A methionine at the end of a helix was the landmark of this site on a DUF4303 domain-containing protein from Pasteurella. Its flexible, hydrophobic side chain lay among polar neighbours, where the starting nanobody met it with CDR2 and CDR3. All structures and binding effects here were computed, and experiments would be needed to confirm them.

Target sequence: MSYNLKNLEEVIANKLQEAVHIYKNRELKVLDIGIFPWHKSIEISLLFSDEKVDVDDIAAWENYNFSDIYEGKWQEAQIIGDEMYQVWEKECNVIPILEDFAEAVSSDTVTNIIKMFNLAPDFVVQLLNPDDSESKNFISKKFN

Starting nanobody: EVQLVESGGGLVQAGGSLRLSCVASGINANLDLAAWYRQPPGNERDWVATIVDDVTFYADSVKGRFTVSRDNAKNTLYLQMNSLEPEDTATYYCWDAVNKIWGQGTLVTVSS

Positions run sequentially along each chain and follow no antibody numbering scheme. The methionine was target M116. Beside it, the nanobody's framework residues Y37, W47 and W102 covered a patch formed by target Q17, H21 and K24. Each round tested one edit against the incumbent, the best design up to then.

The first round changed V to E at position 55, a CDR2 residue that only grazed target T109. The edit was predicted to impair binding severely, and no reliable bound arrangement emerged. Target E9 and E10 lay nearby, so repulsion between negative charges was a plausible cause.

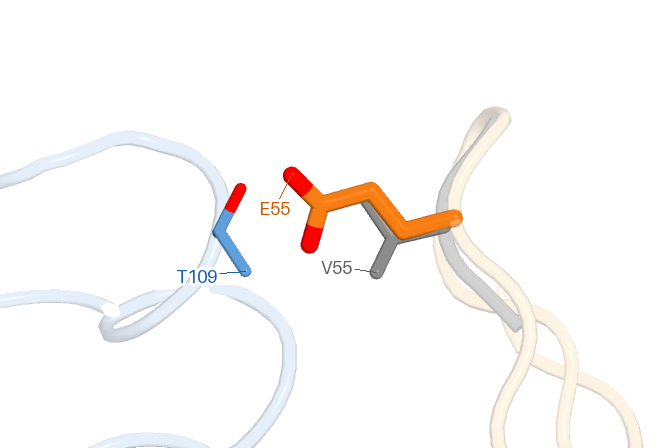
V to E at position 55, overlaid on the incumbent's pose near target T109, with the old side chain gray, the new one orange and target residues blue. Only one of the repeated predictions is pictured each time, with dashes for its possible hydrogen bonds; a bond that most other predictions lack is treated as absent in the text.

Next came V to I at position 52, where the CDR2 valine rested against target N112 and I113. This variant scored far below the incumbent, and the model could not place it with confidence. Isoleucine adds just one carbon to valine, which suggested that there was little room to spare against the helix.

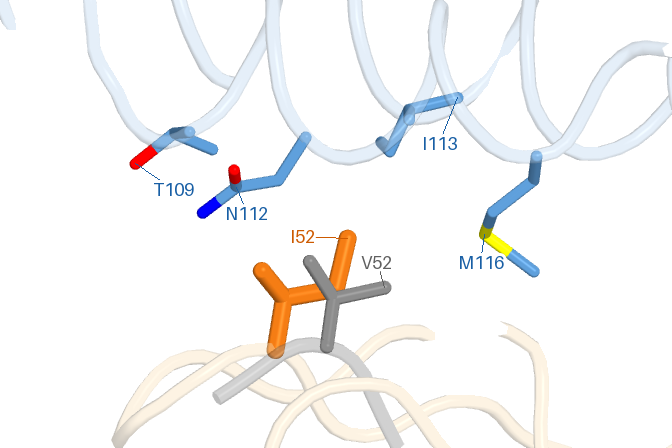
V to I at position 52, with target T109, N112, I113 and M116.

Round three revisited the valine at the edge of T109 with V to Y at position 55. Predicted binding was essentially unchanged. The tyrosine lay against target E10 and T109, while binder V52 lost its contact with N112. That bulk was tolerated here supported the idea that glutamate's problem had been its charge.

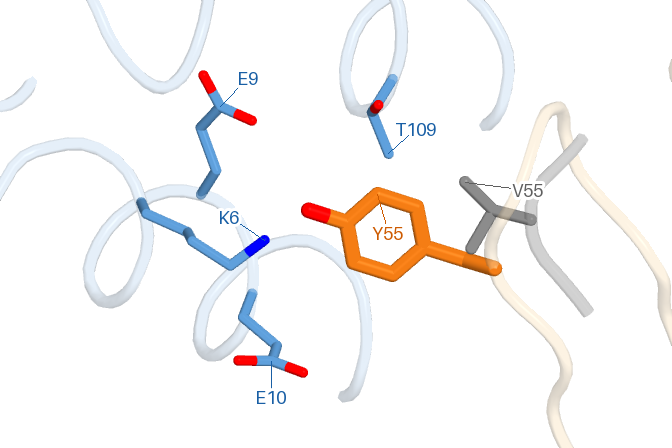
V to Y at position 55, with target K6, E9, E10 and T109.

In CDR3, K to T at position 100 replaced a lysine that hydrogen-bonded to the backbone of target K115, M116 and F117. The edit was expected to hurt binding. Threonine kept no lasting contact with the target. The end of a helix exposes backbone carbonyls that suit a positively charged amino group, and threonine probably lacked both the reach and the charge to use them.

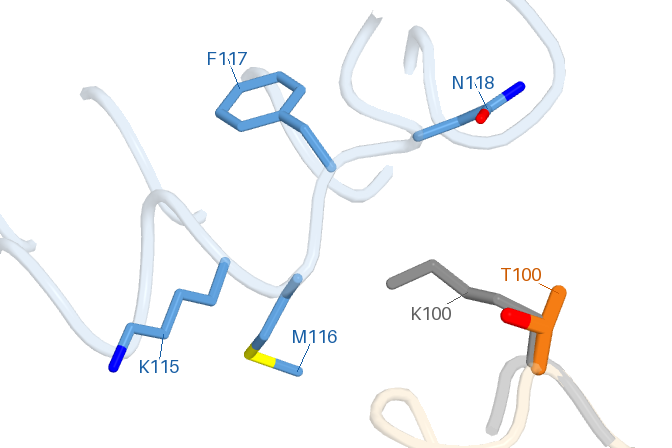
K to T at position 100, with target K115, M116, F117 and N118.

The fifth round tried L to W at position 33, a CDR1 leucine in contact with target N112. By the model, the variant was much less likely to bind, and it had no dependable pose. The rigid double ring was probably too large for the space beside the helix.

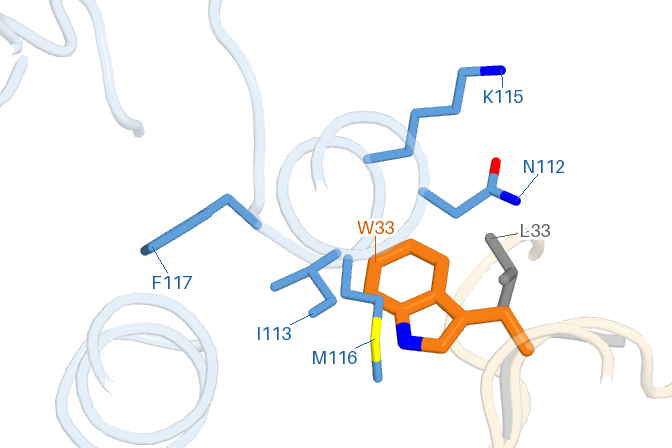
L to W at position 33, overlaid on the incumbent's pose beside target N112, K115 and M116.

With D to H at position 53, the edit fell on a CDR2 aspartate that hydrogen-bonded to target N112. The variant scored level with the incumbent and was not kept. Histidine also bonded to N112, whose amide can both donate and accept, so the negative charge appeared dispensable.

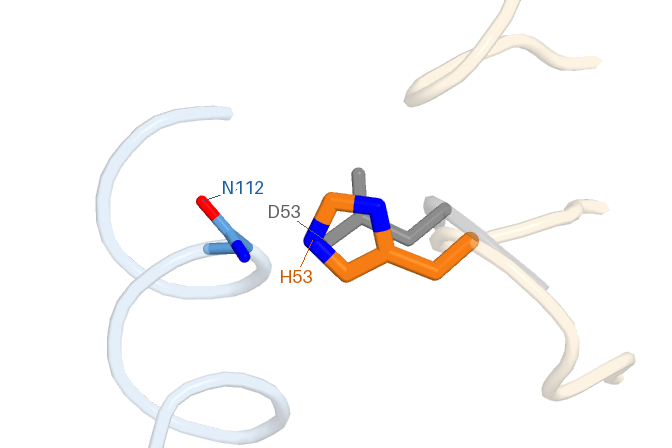
D to H at position 53, with target N112.

Round seven made F to H at position 57. This CDR2 phenylalanine spread across target A13, N14, Q17 and I113, bridging two helices. A steep drop in predicted binding followed, with no trustworthy placement of the nanobody. Histidine is smaller and more polar, and was probably a poor cover for the hydrophobic surfaces of A13 and I113.

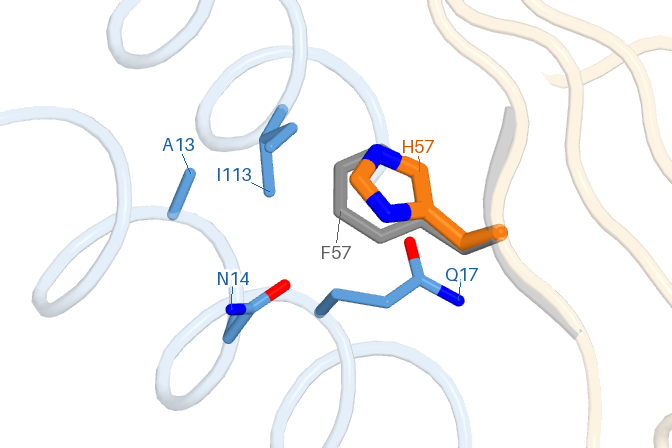
F to H at position 57, overlaid on the incumbent's pose among target A13, N14, Q17 and I113.

The following edit was T to Q at position 50, where the CDR2 threonine hydrogen-bonded to target Q17 and H21 and nestled against Q17 and M116. It scored below the incumbent. Glutamine retained the hydrogen bonds and the M116 contact, but leaned on H21 in place of Q17. Such similar contacts did not clearly explain the loss, though a longer, more flexible side chain may cost more to hold still.

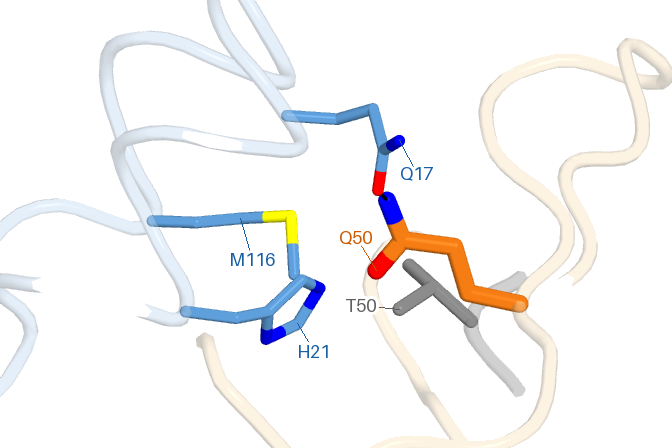
T to Q at position 50, with target Q17, H21 and M116.

Round nine returned to the leucine against N112 with L to V at position 33. The model found the variant about as likely to bind as the incumbent, which stayed in place. Valine touched both N112 and M116, so a smaller aliphatic residue seemed adequate here.

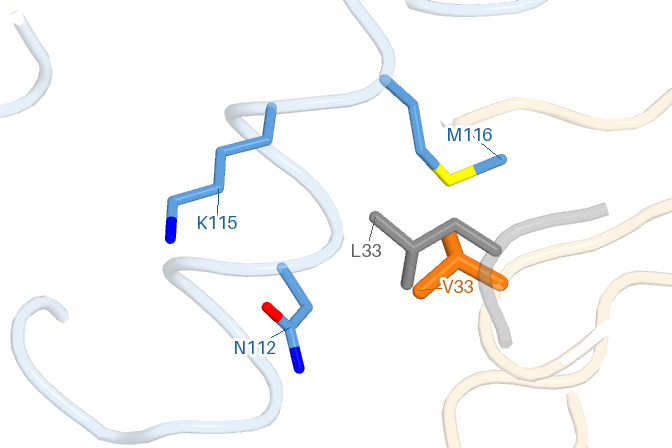
L to V at position 33, with target N112, K115 and M116.

Then D to E at position 53 lengthened the side chain that hydrogen-bonded to N112. This edit was predicted to improve binding, and the variant became the incumbent. Glutamate kept the bond. Elsewhere, binder W95 in CDR3 gained contact with target V20, while binder T50 no longer pressed against Q17. The benefit may have come from a small shift in how the whole nanobody sat.

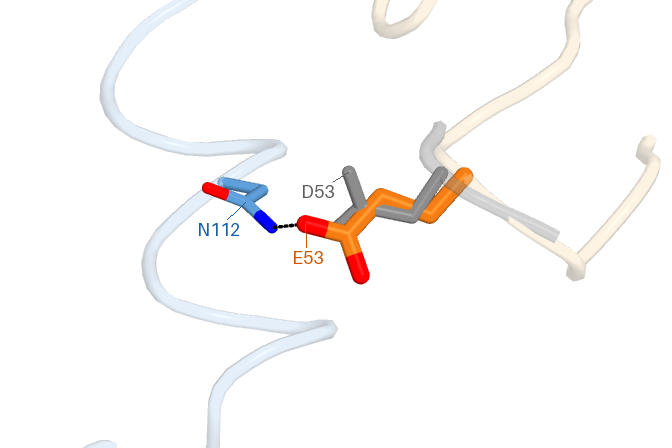
D to E at position 53, with target N112.

Working from the E53 design, round eleven made A to V at position 97, a CDR3 alanine lying against target M116. The variant fell far below the incumbent in predicted binding and yielded no credible pose. Alanine's methyl group probably filled the available space, leaving a branched side chain to crowd the methionine.

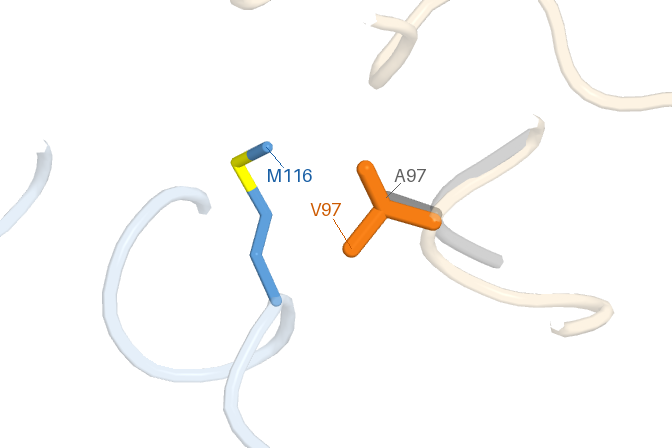
A to V at position 97, overlaid on the incumbent's pose next to target M116.

The twelfth round changed E to P at position 53, replacing the glutamate that bonded to N112. The edit was expected to help, and it was carried forward. Proline only brushed N112. Binder W95 gained contact with M116, and K100 lost its bond to the K115 backbone. The side-chain bond to N112 thus seemed unnecessary. Proline restricts the backbone and may have steadied CDR2 in a useful shape, although the contacts alone could not establish that.

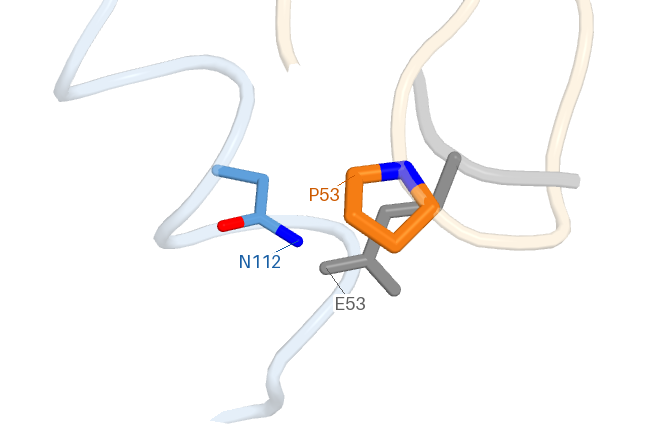
E to P at position 53, with target N112.

In the P53 design, L to Y at position 33 replaced a leucine that by then touched target N112, K115 and M116. The predicted effect was a large loss of binding. Tyrosine kept those contacts and added a hydrogen bond to N112. Binder V52 also reached M116, and the P53 backbone bonded to N112. However, W95 lost V20 and M116, and K100 lost its bond to the F117 backbone. Like tryptophan, the ring was probably too bulky, here gaining local contacts at the expense of CDR3.

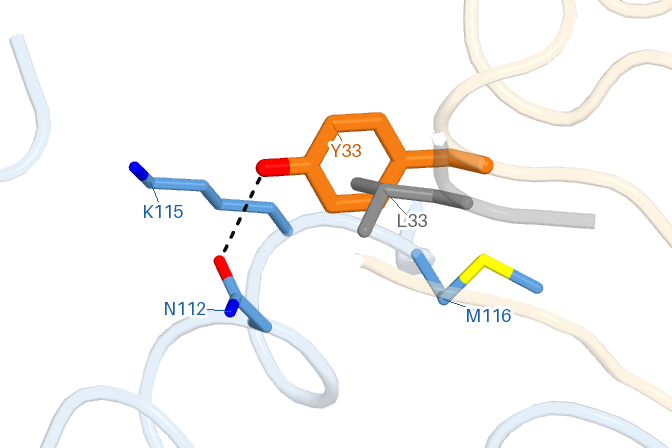
L to Y at position 33, with target N112, K115 and M116.

Round fourteen tested F to V at position 57, in place of the ring spanning A13, N14, Q17 and I113. This left the nanobody far less likely to bind, by the model, with no convincing pose. Valine is hydrophobic but short, so the position seemed to need breadth as well as hydrophobicity.

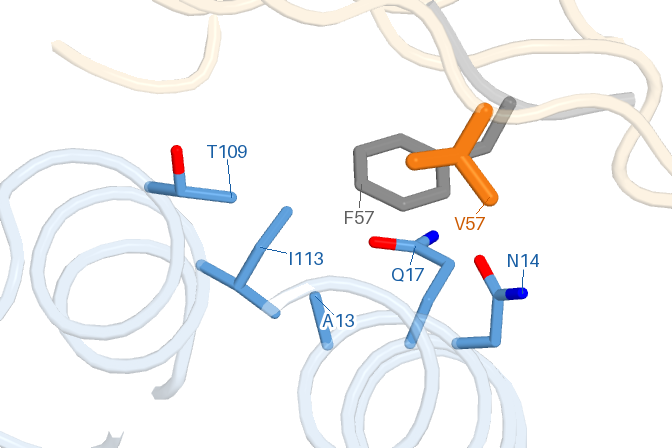
F to V at position 57, with target A13, N14, Q17, T109 and I113.

The same ring across the two helices was then changed by F to W at position 57. The variant scored above the incumbent and replaced it. Tryptophan covered A13, Q17 and I113 and hydrogen-bonded to N14, while binder K100 regained its bond to the K115 backbone. The indole probably supplied the broad surface that histidine and valine lacked, along with an NH group for the neighbouring amide.

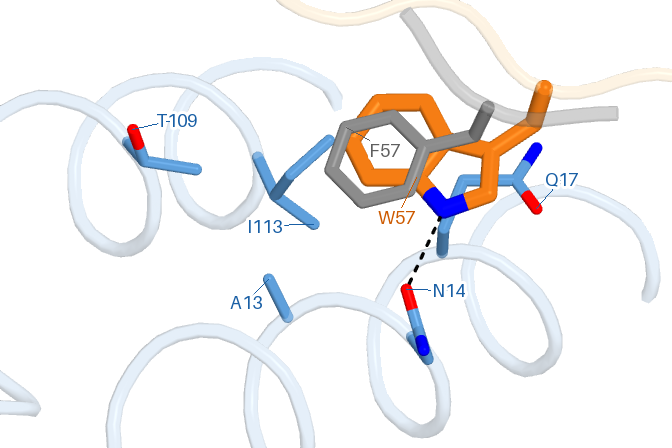
F to W at position 57, with target A13, N14, Q17, T109 and I113.

That variant was the best overall, differing from the start by D to P at position 53 and F to W at position 57. Its predicted binding was far better than the starting design's, and its interface was modelled with confidence.

Final nanobody: EVQLVESGGGLVQAGGSLRLSCVASGINANLDLAAWYRQPPGNERDWVATIVPDVTWYADSVKGRFTVSRDNAKNTLYLQMNSLEPEDTATYYCWDAVNKIWGQGTLVTVSS

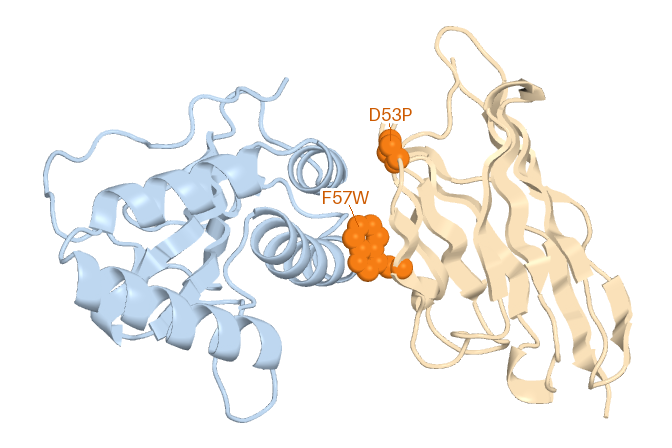
The final complex, with the target pale blue, the nanobody pale orange and the side chains that differ from the start shown as orange spheres.

For this target, the predictions favored a broad aromatic residue at binder position 57, ideally tryptophan, to cover target A13, Q17 and I113 and bond to N14. They favored lysine at 100 for the backbone from K115 to F117, and proline at 53 over the polar residues tried there. Near target N112 and M116, compact side chains fared best: leucine or valine at 33, threonine at 50, valine at 52 and alanine at 97. Binder Y37, W47, W95 and W102 completed the interface over target Q17, V20, H21, K24 and M116, though their importance was never tested. The changes to avoid, by the model, were added bulk at 33, 50, 52 or 97, a smaller side chain at 57 or 100, and a negative charge at 55.